# Antibody side chains against a luciferase-like domain

A proline, the one amino acid whose side chain closes back onto its backbone nitrogen, lies in a helical part of the surface studied here, near valines and glutamates. The target is a bacterial luciferase-like domain-containing protein, possibly a single domain of it, and the binder is an antibody Fv. The structures are predicted, and the effect of each change is inferred from those models, with nothing measured.

Target sequence: MFYYLTEDRRQAEELLVEVVSPTLGRSVELLRERLLIGTPAECAEKLTRLQAAGVQRVFLWPVEDETSQLVRFHEQVLPQLPS

Starting design: VH: EVQLQESGPSLVKPSQTLSLTCSVTGDSVTRDPWSWIRKFPGNKLEYMGYIAYNGNTYYHPSLKSRISITRDTSKNQYYLQLNSVTTEDTATYYCASRRRYVWGAGTTVTVSS VL: DIVLTQSPATLSVTPGDSVSLSCRASQSNSSYPHWYQQKSHESPRLLIKYADERASGIPSRFSGSGSGTDFTLSINSVETEDFGMYFCQQNGNGQATFGGGTKLEIK

Predicted complex (target, then binder):
């Protein structure tokens, strides 16, 4: 699953439209709903819904800025997840 | 800064294959959907297709039977191949970065006997 | 497929005039168009992203607006360097389509 953590809504949309949608061959509307591209809180909410639906593992791939995105996920998303 | 430069022949005969190269500097050819676009006489633009970061391609339906877009990551280049050209393929061809909104200078290709 | 129709095809103005260029999509979608300028013998230059976001370095006399199927590029007080071709483009669903262009020329 692709992810990118940002507080910048326009950056999130631009990544979806210009990079992720053309890469996966899927509509922006579907990808906005399904992927972890947005704020840490939004991403934590989506992951919580997946856990409640019985998903046990998610493979994550940052769209870009790999090192900083991994650190941000660890620091800003994981603490918001139910244990 | 990202820069793109088209190269290839300026004259191609009908029925032959048009082959163009886009050389990319300032970014990796693997990180952005990289596009080919052409401008016909009369100032009409056509989006021909792209190659995405994972190697997946998209081609405009009208060209799908004769277009190929490929890349060479070791040279940081990507390529256009257009088979069975006619005089209607005479245009200025641009490579472009979809992510960065940057276009190459363009190369004019004439298809003529 | 979405067709973008630009009007007028040609717009003749005097420097200092304010103008509006139209781009209409054949059907409503969530993808908002970009606007490009192309002068003779130059590559297209991005002016506006996503209907209304001015690109870096673009003068404030350029602005974009619209939603649904109707989009507008406005140029307040046209300058002599503004003459040339203007294209709208949309990038919905991993595809791109261009409008037919509007030529902005000196009266």
């Amino acid at each position: 699953m692709f992810y990118y953590l940002t507080e910048d809504r326009r950056q999130a949309e631009e990544l979806l439209v210009e990079v992720v949608s053309p890469t996966l061959g899927r509509s922006v509307e579907l990808l906005r709903e399904r992927l972890l591209i947005g704020t840490p809180a939004e991403c934590a909410e989506k992951l919580t819904r997946l856990q409640a639906a019985g998903v046990q593992r998610v493979f994550l791939w940052p769209v870009e800025d790999e090192t900083s995105q991994l650190v941000r996920f660890h620091e800003q998303v994981l603490p918001q997840l139910p244990s | 800064e990202v820069q793109l430069q088209e190269s290839g022949p300026s004259l191609v005969k009908p029925s032959q294959t048009l082959s163009l190269t886009c050389s990319v500097t300032g970014d990796s050819v693997t990180r952005d959907p990289w596009s080919w676009i052409r401008k016909f006489p009369g100032n009409k633009l056509e989006y021909m297709g792209y190659i995405a970061y994972n190697g997946n391609t998209y081609y405009h339906p009208s060209l799908k039977s004769r277009i190929s877009i490929t890349r060479d990551t070791s040279k940081n280049q990507y390529y256009l191949q257009l088979n069975s050209v006619t005089t209607e393929d005479t245009a200025t061809y641009y490579c472009a970065s979809r992510r960065r909104y940057v276009w190459g200078a363009g190369t004019t290709v004439t298809v003529s006997s | 497929d979405i067709v973008l129709t630009q009007s007028p095809a040609t717009l003749s103005v005097t420097p200092g005039d304010s103008v509006s260029l139209s781009c209409r999509a054949s059907q409503s979608n969530s993808s908002y168009p970009h606007w490009y300028q192309q002068k003779s013998h130059e590559s297209p230059r991005l002016l506006i992203k996503y209907a209304d976001e001015r690109a870096s370095g673009i003068p404030s006399r350029f602005s974009g607006s619209g939603s649904g199927t109707d989009f507008t590029l406005s140029i307040n007080s046209v300058e002599t360097e503004d003459f040339g071709m203007y294209f709208c483009q949309q990038n919905g669903n991993g595809q791109a389509t261009f409008g037919g262009g509007t030529k902005l020329e000196i009266k």

Residues are numbered sequentially along each chain, not by an antibody scheme. Binder residues carry the label VH or VL, and unlabelled residues belong to the target. The starting design cannot be placed on the target with confidence.

## Round 1: VH Arg31

With asparagine in place of VH Arg31, predicted binding worsens. The change removes a positive charge from CDR-H1, but neither version docks reliably, so no particular contact can be blamed.

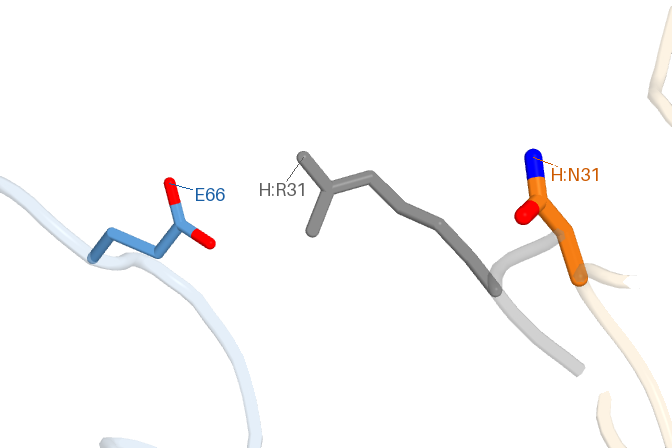
Asparagine in place of VH Arg31, shown with Glu66; in the close-ups, old side chains are gray, new ones orange and target residues blue. Each close-up shows one of several predicted models, with close polar atoms joined by dashes; the discussion ignores those that don't recur across predictions.

## Round 2: VH Tyr50 and Arg98

With phenylalanine in place of VH Tyr50 and glycine in place of VH Arg98, the binder plausibly binds worse in the model. CDR-H2 loses a hydroxyl and CDR-H3 an entire charged side chain. The placement remains uncertain, and the two effects cannot be separated.

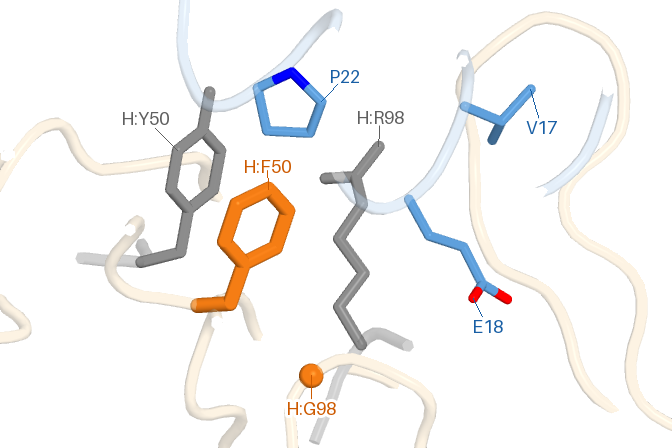
Phenylalanine in place of VH Tyr50 and glycine in place of VH Arg98, with Val17, Glu18 and Pro22.

## Round 3: VH Tyr101

According to the prediction, methionine in place of VH Tyr101 makes the binder worse at holding the target. A flexible chain replaces a hydrogen-bonding aromatic side chain in CDR-H3, but there are no dependable contacts to explain the decline.

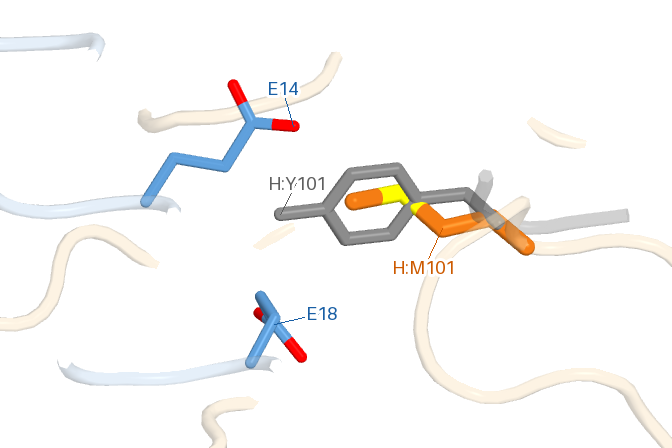
Methionine in place of VH Tyr101, with Glu14 and Glu18.

## Round 4: VH Arg98

The variant with asparagine in place of VH Arg98 is impaired in computed binding. Asparagine is polar but lacks arginine's reach and charge. Without a settled pose, it is unclear which matters.

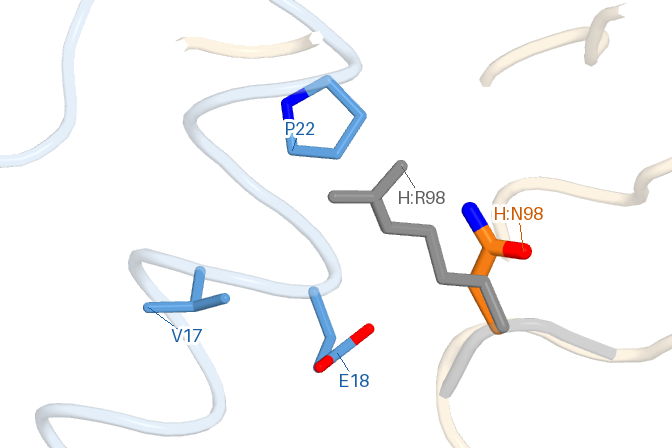
Asparagine in place of VH Arg98, with Val17, Glu18 and Pro22.

## Round 5: VH Tyr50

With arginine in place of VH Tyr50, binding is expected to be worse. Trading the ring for a positive charge still yields no reliable complex, and the starting sequence remains the best design so far.

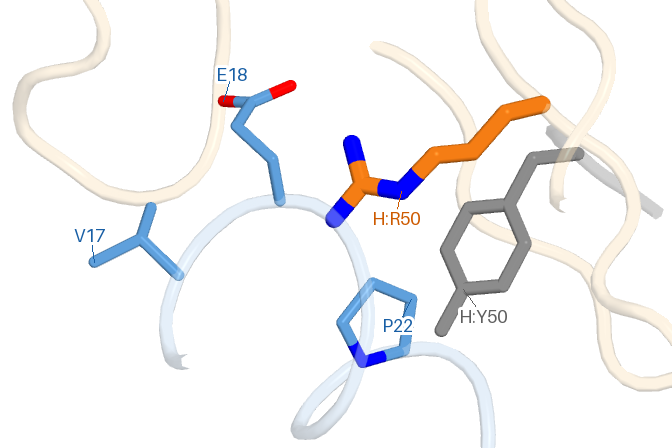
Arginine in place of VH Tyr50, with Val17, Glu18 and Pro22.

## Round 6: VH Pro33 and VL Gln95

Predicted binding improves with valine in place of VH Pro33 and proline in place of VL Gln95. A credible pose emerges, in which VH Val33 of CDR-H1 rests against Pro22, a natural pairing of nonpolar groups. VL Pro95 makes no lasting contact with the target, though it could stiffen CDR-L3. Neither change can be credited alone, and both are carried forward.

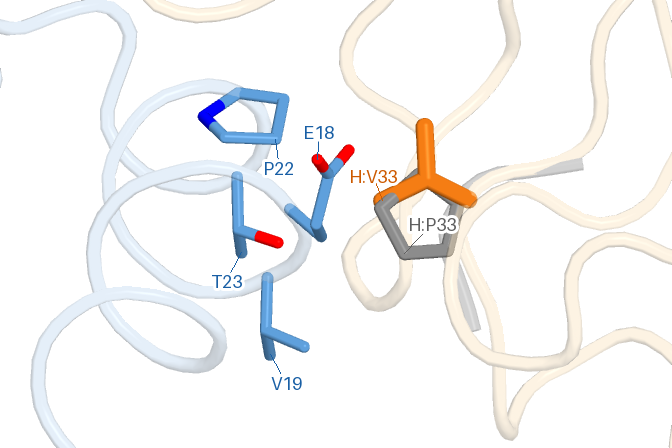
Valine in place of VH Pro33, with Glu18, Val19, Pro22 and Thr23.

## Round 7: VH Val33

With isoleucine in place of VH Val33, the modelled binder plausibly binds far worse. Valine lies against Pro22, whereas isoleucine leaves the whole pose in doubt. The two differ by a single methylene group, which suggests there is little spare room here.

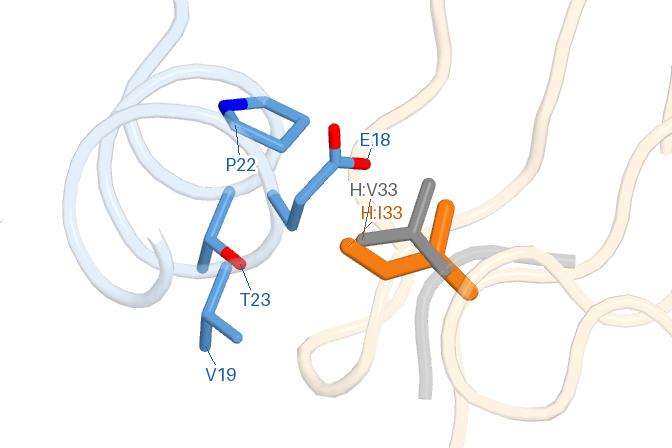
Isoleucine in place of VH Val33, with Glu18, Val19, Pro22 and Thr23.

## Round 8: VH Asp32

According to the prediction, threonine in place of VH Asp32 makes the binder far better at holding the target. The aspartate in CDR-H1 has no consistent partner, while threonine packs against Val19. Its methyl group suits that nonpolar surface, and removing a negative charge may also help on a face rich in glutamates.

The neighbouring contacts shift as well. VH Val33 now reaches Val19, VH Tyr53 moves from Val19 to Phe2 and Thr23, and VL Ser30 loses a hydrogen bond to the target's Arg32. The threonine is retained.

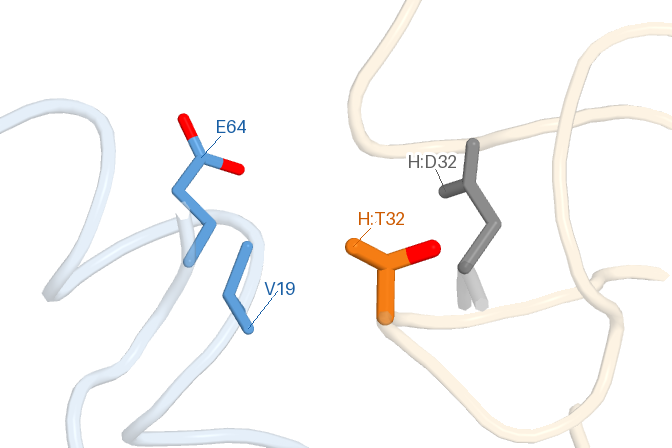
Threonine in place of VH Asp32, with Val19 and Glu64.

## Round 9: VH Arg98 and Arg100

The variant with proline in place of VH Arg98 and glutamine in place of VH Arg100 is severely impaired in computed binding. In the best design so far, VH Arg98 forms a salt bridge with Glu18, hydrogen-bonds to the backbone of Val17 and packs against Glu18 and Pro22. VH Arg100 only grazes Glu64. The variant has no reliable pose. Losing the better-connected arginine is the likelier cause, although the paired changes cannot establish this.

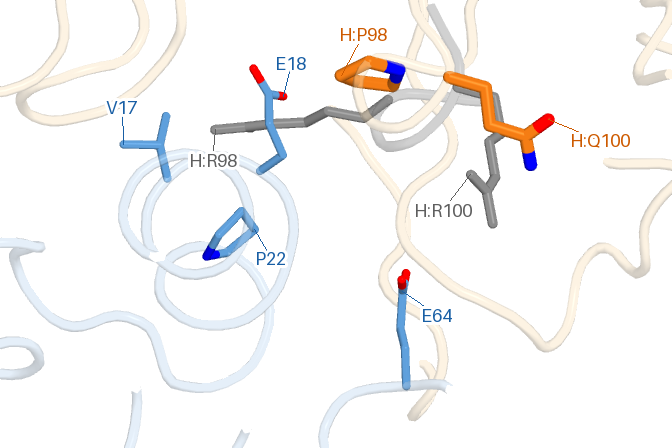
Proline in place of VH Arg98 and glutamine in place of VH Arg100, with Val17, Glu18, Pro22 and Glu64.

## Round 10: VH Ala52

With tyrosine in place of VH Ala52, binding is expected to be far worse. Alanine's methyl group in CDR-H2 sits against Thr23, and with tyrosine the binder no longer docks convincingly. A gap filled by one methyl probably cannot accept an aromatic ring.

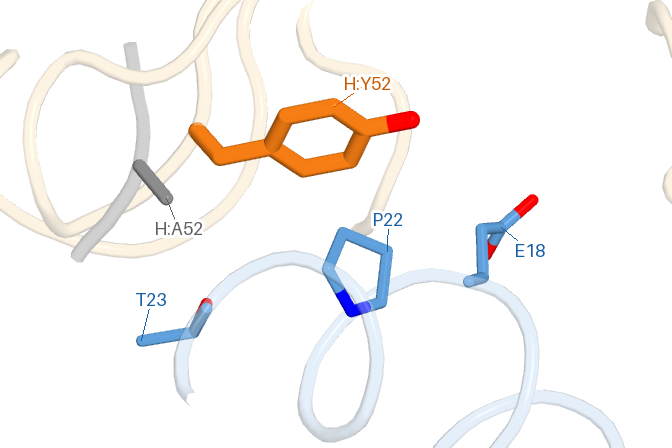
Tyrosine in place of VH Ala52, with Glu18, Pro22 and Thr23.

## Round 11: VH Arg98

Predicted binding worsens sharply with tyrosine in place of VH Arg98. Arginine's contacts with Val17, Glu18 and Pro22 give way to an uncertain pose. Tyrosine offers bulk and a hydrogen-bond donor but cannot form the salt bridge. Like glycine, asparagine and proline, it lacks the long, positively charged side chain that this position appears to need.

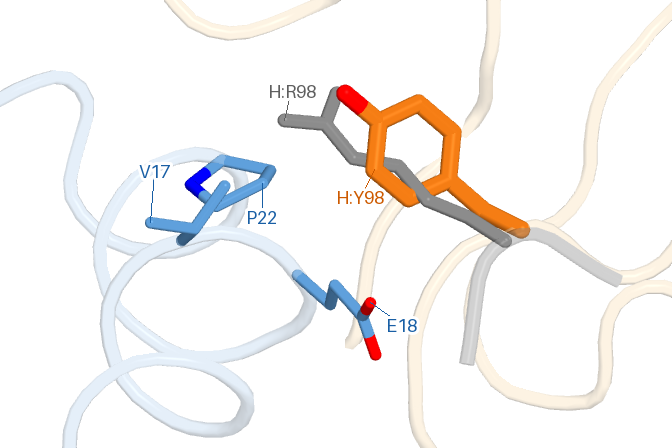
Tyrosine in place of VH Arg98, with Val17, Glu18 and Pro22.

## Round 12: VH Tyr53

With leucine in place of VH Tyr53, the binder plausibly binds better in the model. Tyrosine touches both Phe2 and Thr23, while leucine keeps only Thr23. Elsewhere, VH Arg100 gains a salt bridge with Glu64. The smaller CDR-H2 side chain may let the binder settle so that this pair can form, outweighing the lost aromatic contact. This becomes the best design so far.

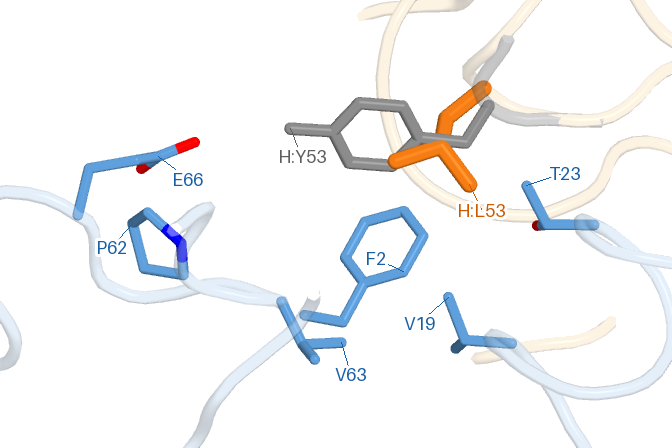
Leucine in place of VH Tyr53, with Phe2, Val19, Thr23 and Glu66 among the target residues drawn.

## Round 13: VH Tyr50 and Arg99

According to the prediction, arginine in place of VH Tyr50 and tyrosine in place of VH Arg99 make the binder far worse at holding the target. At VH position 50, arginine still touches Pro22 but loses tyrosine's hydrogen bond to its backbone. In CDR-H3, VH Arg99 forms salt bridges with Glu14 and Glu64 while lying against Leu15 and Val19. Its replacement packs against Glu14, Leu15, Glu18 and Val19 without either bridge, and VH Thr32 parts from Val19. Both changes sacrifice polar interactions, so either could contribute.

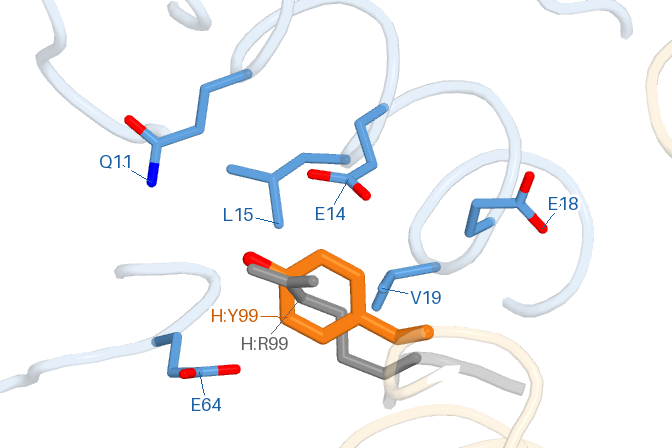
Tyrosine in place of VH Arg99, with Glu14, Leu15, Glu18, Val19 and Glu64 among the target residues drawn.

## Round 14: VH Arg99

The variant with leucine in place of VH Arg99 is strongly impaired in computed binding. Leucine touches the same residues, Glu14, Leu15, Val19 and Glu64, but cannot pair with either carboxylate. VH Thr32 also loses Val19, and VH Tyr101 stops packing against Glu18. Together with the preceding round, this suggests that packing cannot substitute for a positive charge between these glutamates.

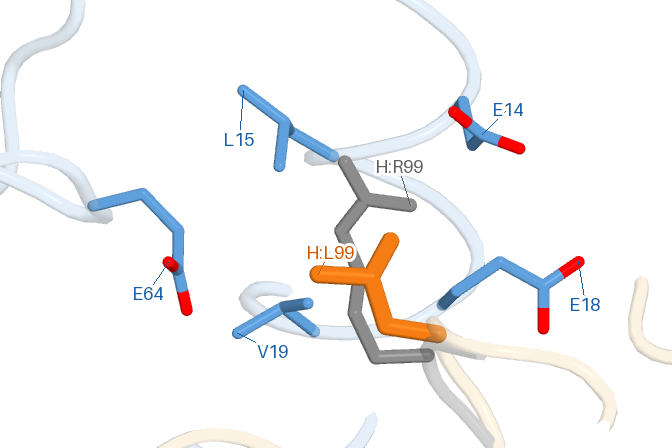
Leucine in place of VH Arg99, with Glu14, Leu15, Glu18, Val19 and Glu64.

## Round 15: VL Ser30

With lysine in place of VL Ser30, binding is expected to be essentially unaffected. The CDR-L1 serine has no stable contact, whereas lysine reaches Glu29, packs against it and forms a salt bridge. At the edge of the interface, such a pair may barely repay the cost of displacing water and restraining a flexible side chain. The serine stays.

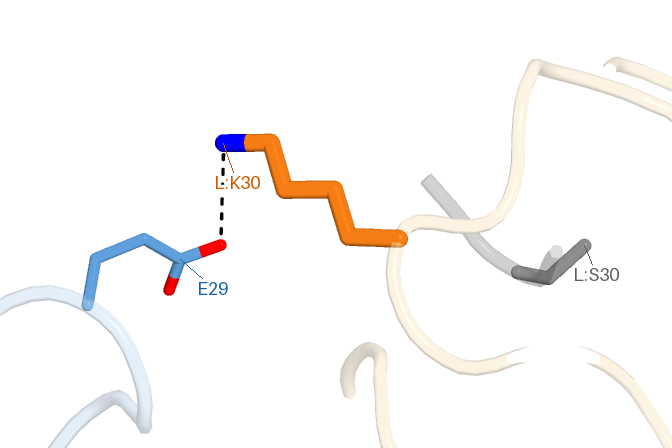
Lysine in place of VL Ser30, with Glu29 and the previous binder laid onto the new pose.

## Round 16: VL Asp52 and Glu53

Predicted binding holds with glutamate in place of VL Asp52 and proline in place of VL Glu53. Both original CDR-L2 residues form salt bridges with Arg10. The new glutamate has no persistent contact and the proline merely brushes Arg10, so these bridges appear to contribute little. The changes are not carried forward.

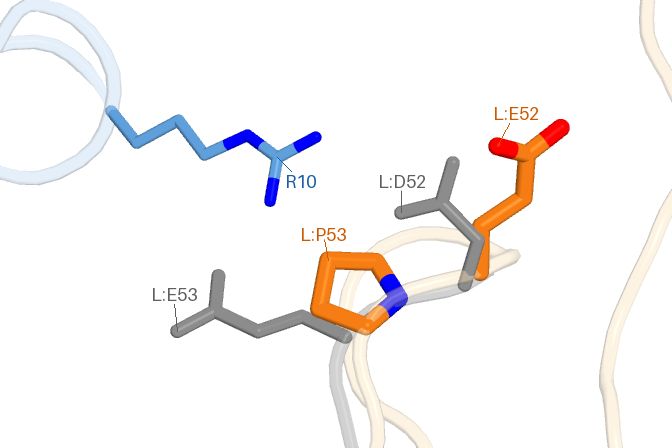
Glutamate in place of VL Asp52 and proline in place of VL Glu53, with Arg10.

## What the target asks of a binder

The best design overall is that of round 12, which differs from the start by VH Thr32, VH Val33, VH Leu53 and VL Pro95. It is predicted to bind far better than the starting design, with moderate confidence in the modelled interface.

Final design: VH: EVQLQESGPSLVKPSQTLSLTCSVTGDSVTRTVWSWIRKFPGNKLEYMGYIALNGNTYYHPSLKSRISITRDTSKNQYYLQLNSVTTEDTATYYCASRRRYVWGAGTTVTVSS VL: DIVLTQSPATLSVTPGDSVSLSCRASQSNSSYPHWYQQKSHESPRLLIKYADERASGIPSRFSGSGSGTDFTLSINSVETEDFGMYFCQQNGNGPATFGGGTKLEIK

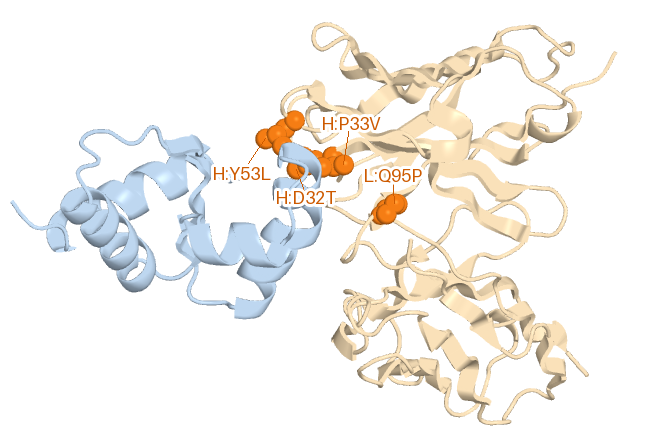
The final complex, with the target in pale blue, the binder in pale orange and side chains that differ from the start as orange spheres.

The predictions favor long, positively charged side chains facing the target's glutamates. VH Arg98 pairs with Glu18 and VH Arg99 with Glu14 and Glu64, while each also packs against nonpolar neighbours. VH Arg100, VH Arg31 and the framework residue VL Lys49 add salt bridges to Glu64, Glu66 and Glu14, respectively. Hydrogen bonds complete this region, from VH Tyr101 to Glu14 and from VL His34, VL Tyr50 and VL Asn91 to Glu18, although those VL positions are untested.

Over Val19, Pro22 and Thr23, the models favor compact, uncharged side chains: threonine at VH 32, valine at VH 33, alanine at VH 52 and leucine at VH 53. Exposed backbone here takes hydrogen bonds, from VH Tyr50 at Pro22 and from the untested VH Asn54 and VH Asn56 at Thr23.

The predictions argue against neutral replacements at VH 98 or 99, aspartate at VH 32, extra bulk at VH 33 or 52, and giving up the tyrosines at VH 50 and 101. Peripheral salt bridges to Arg10 or Glu29 make little computed difference, so the priority is to pair the central glutamates and fit closely against the nonpolar patch beside them.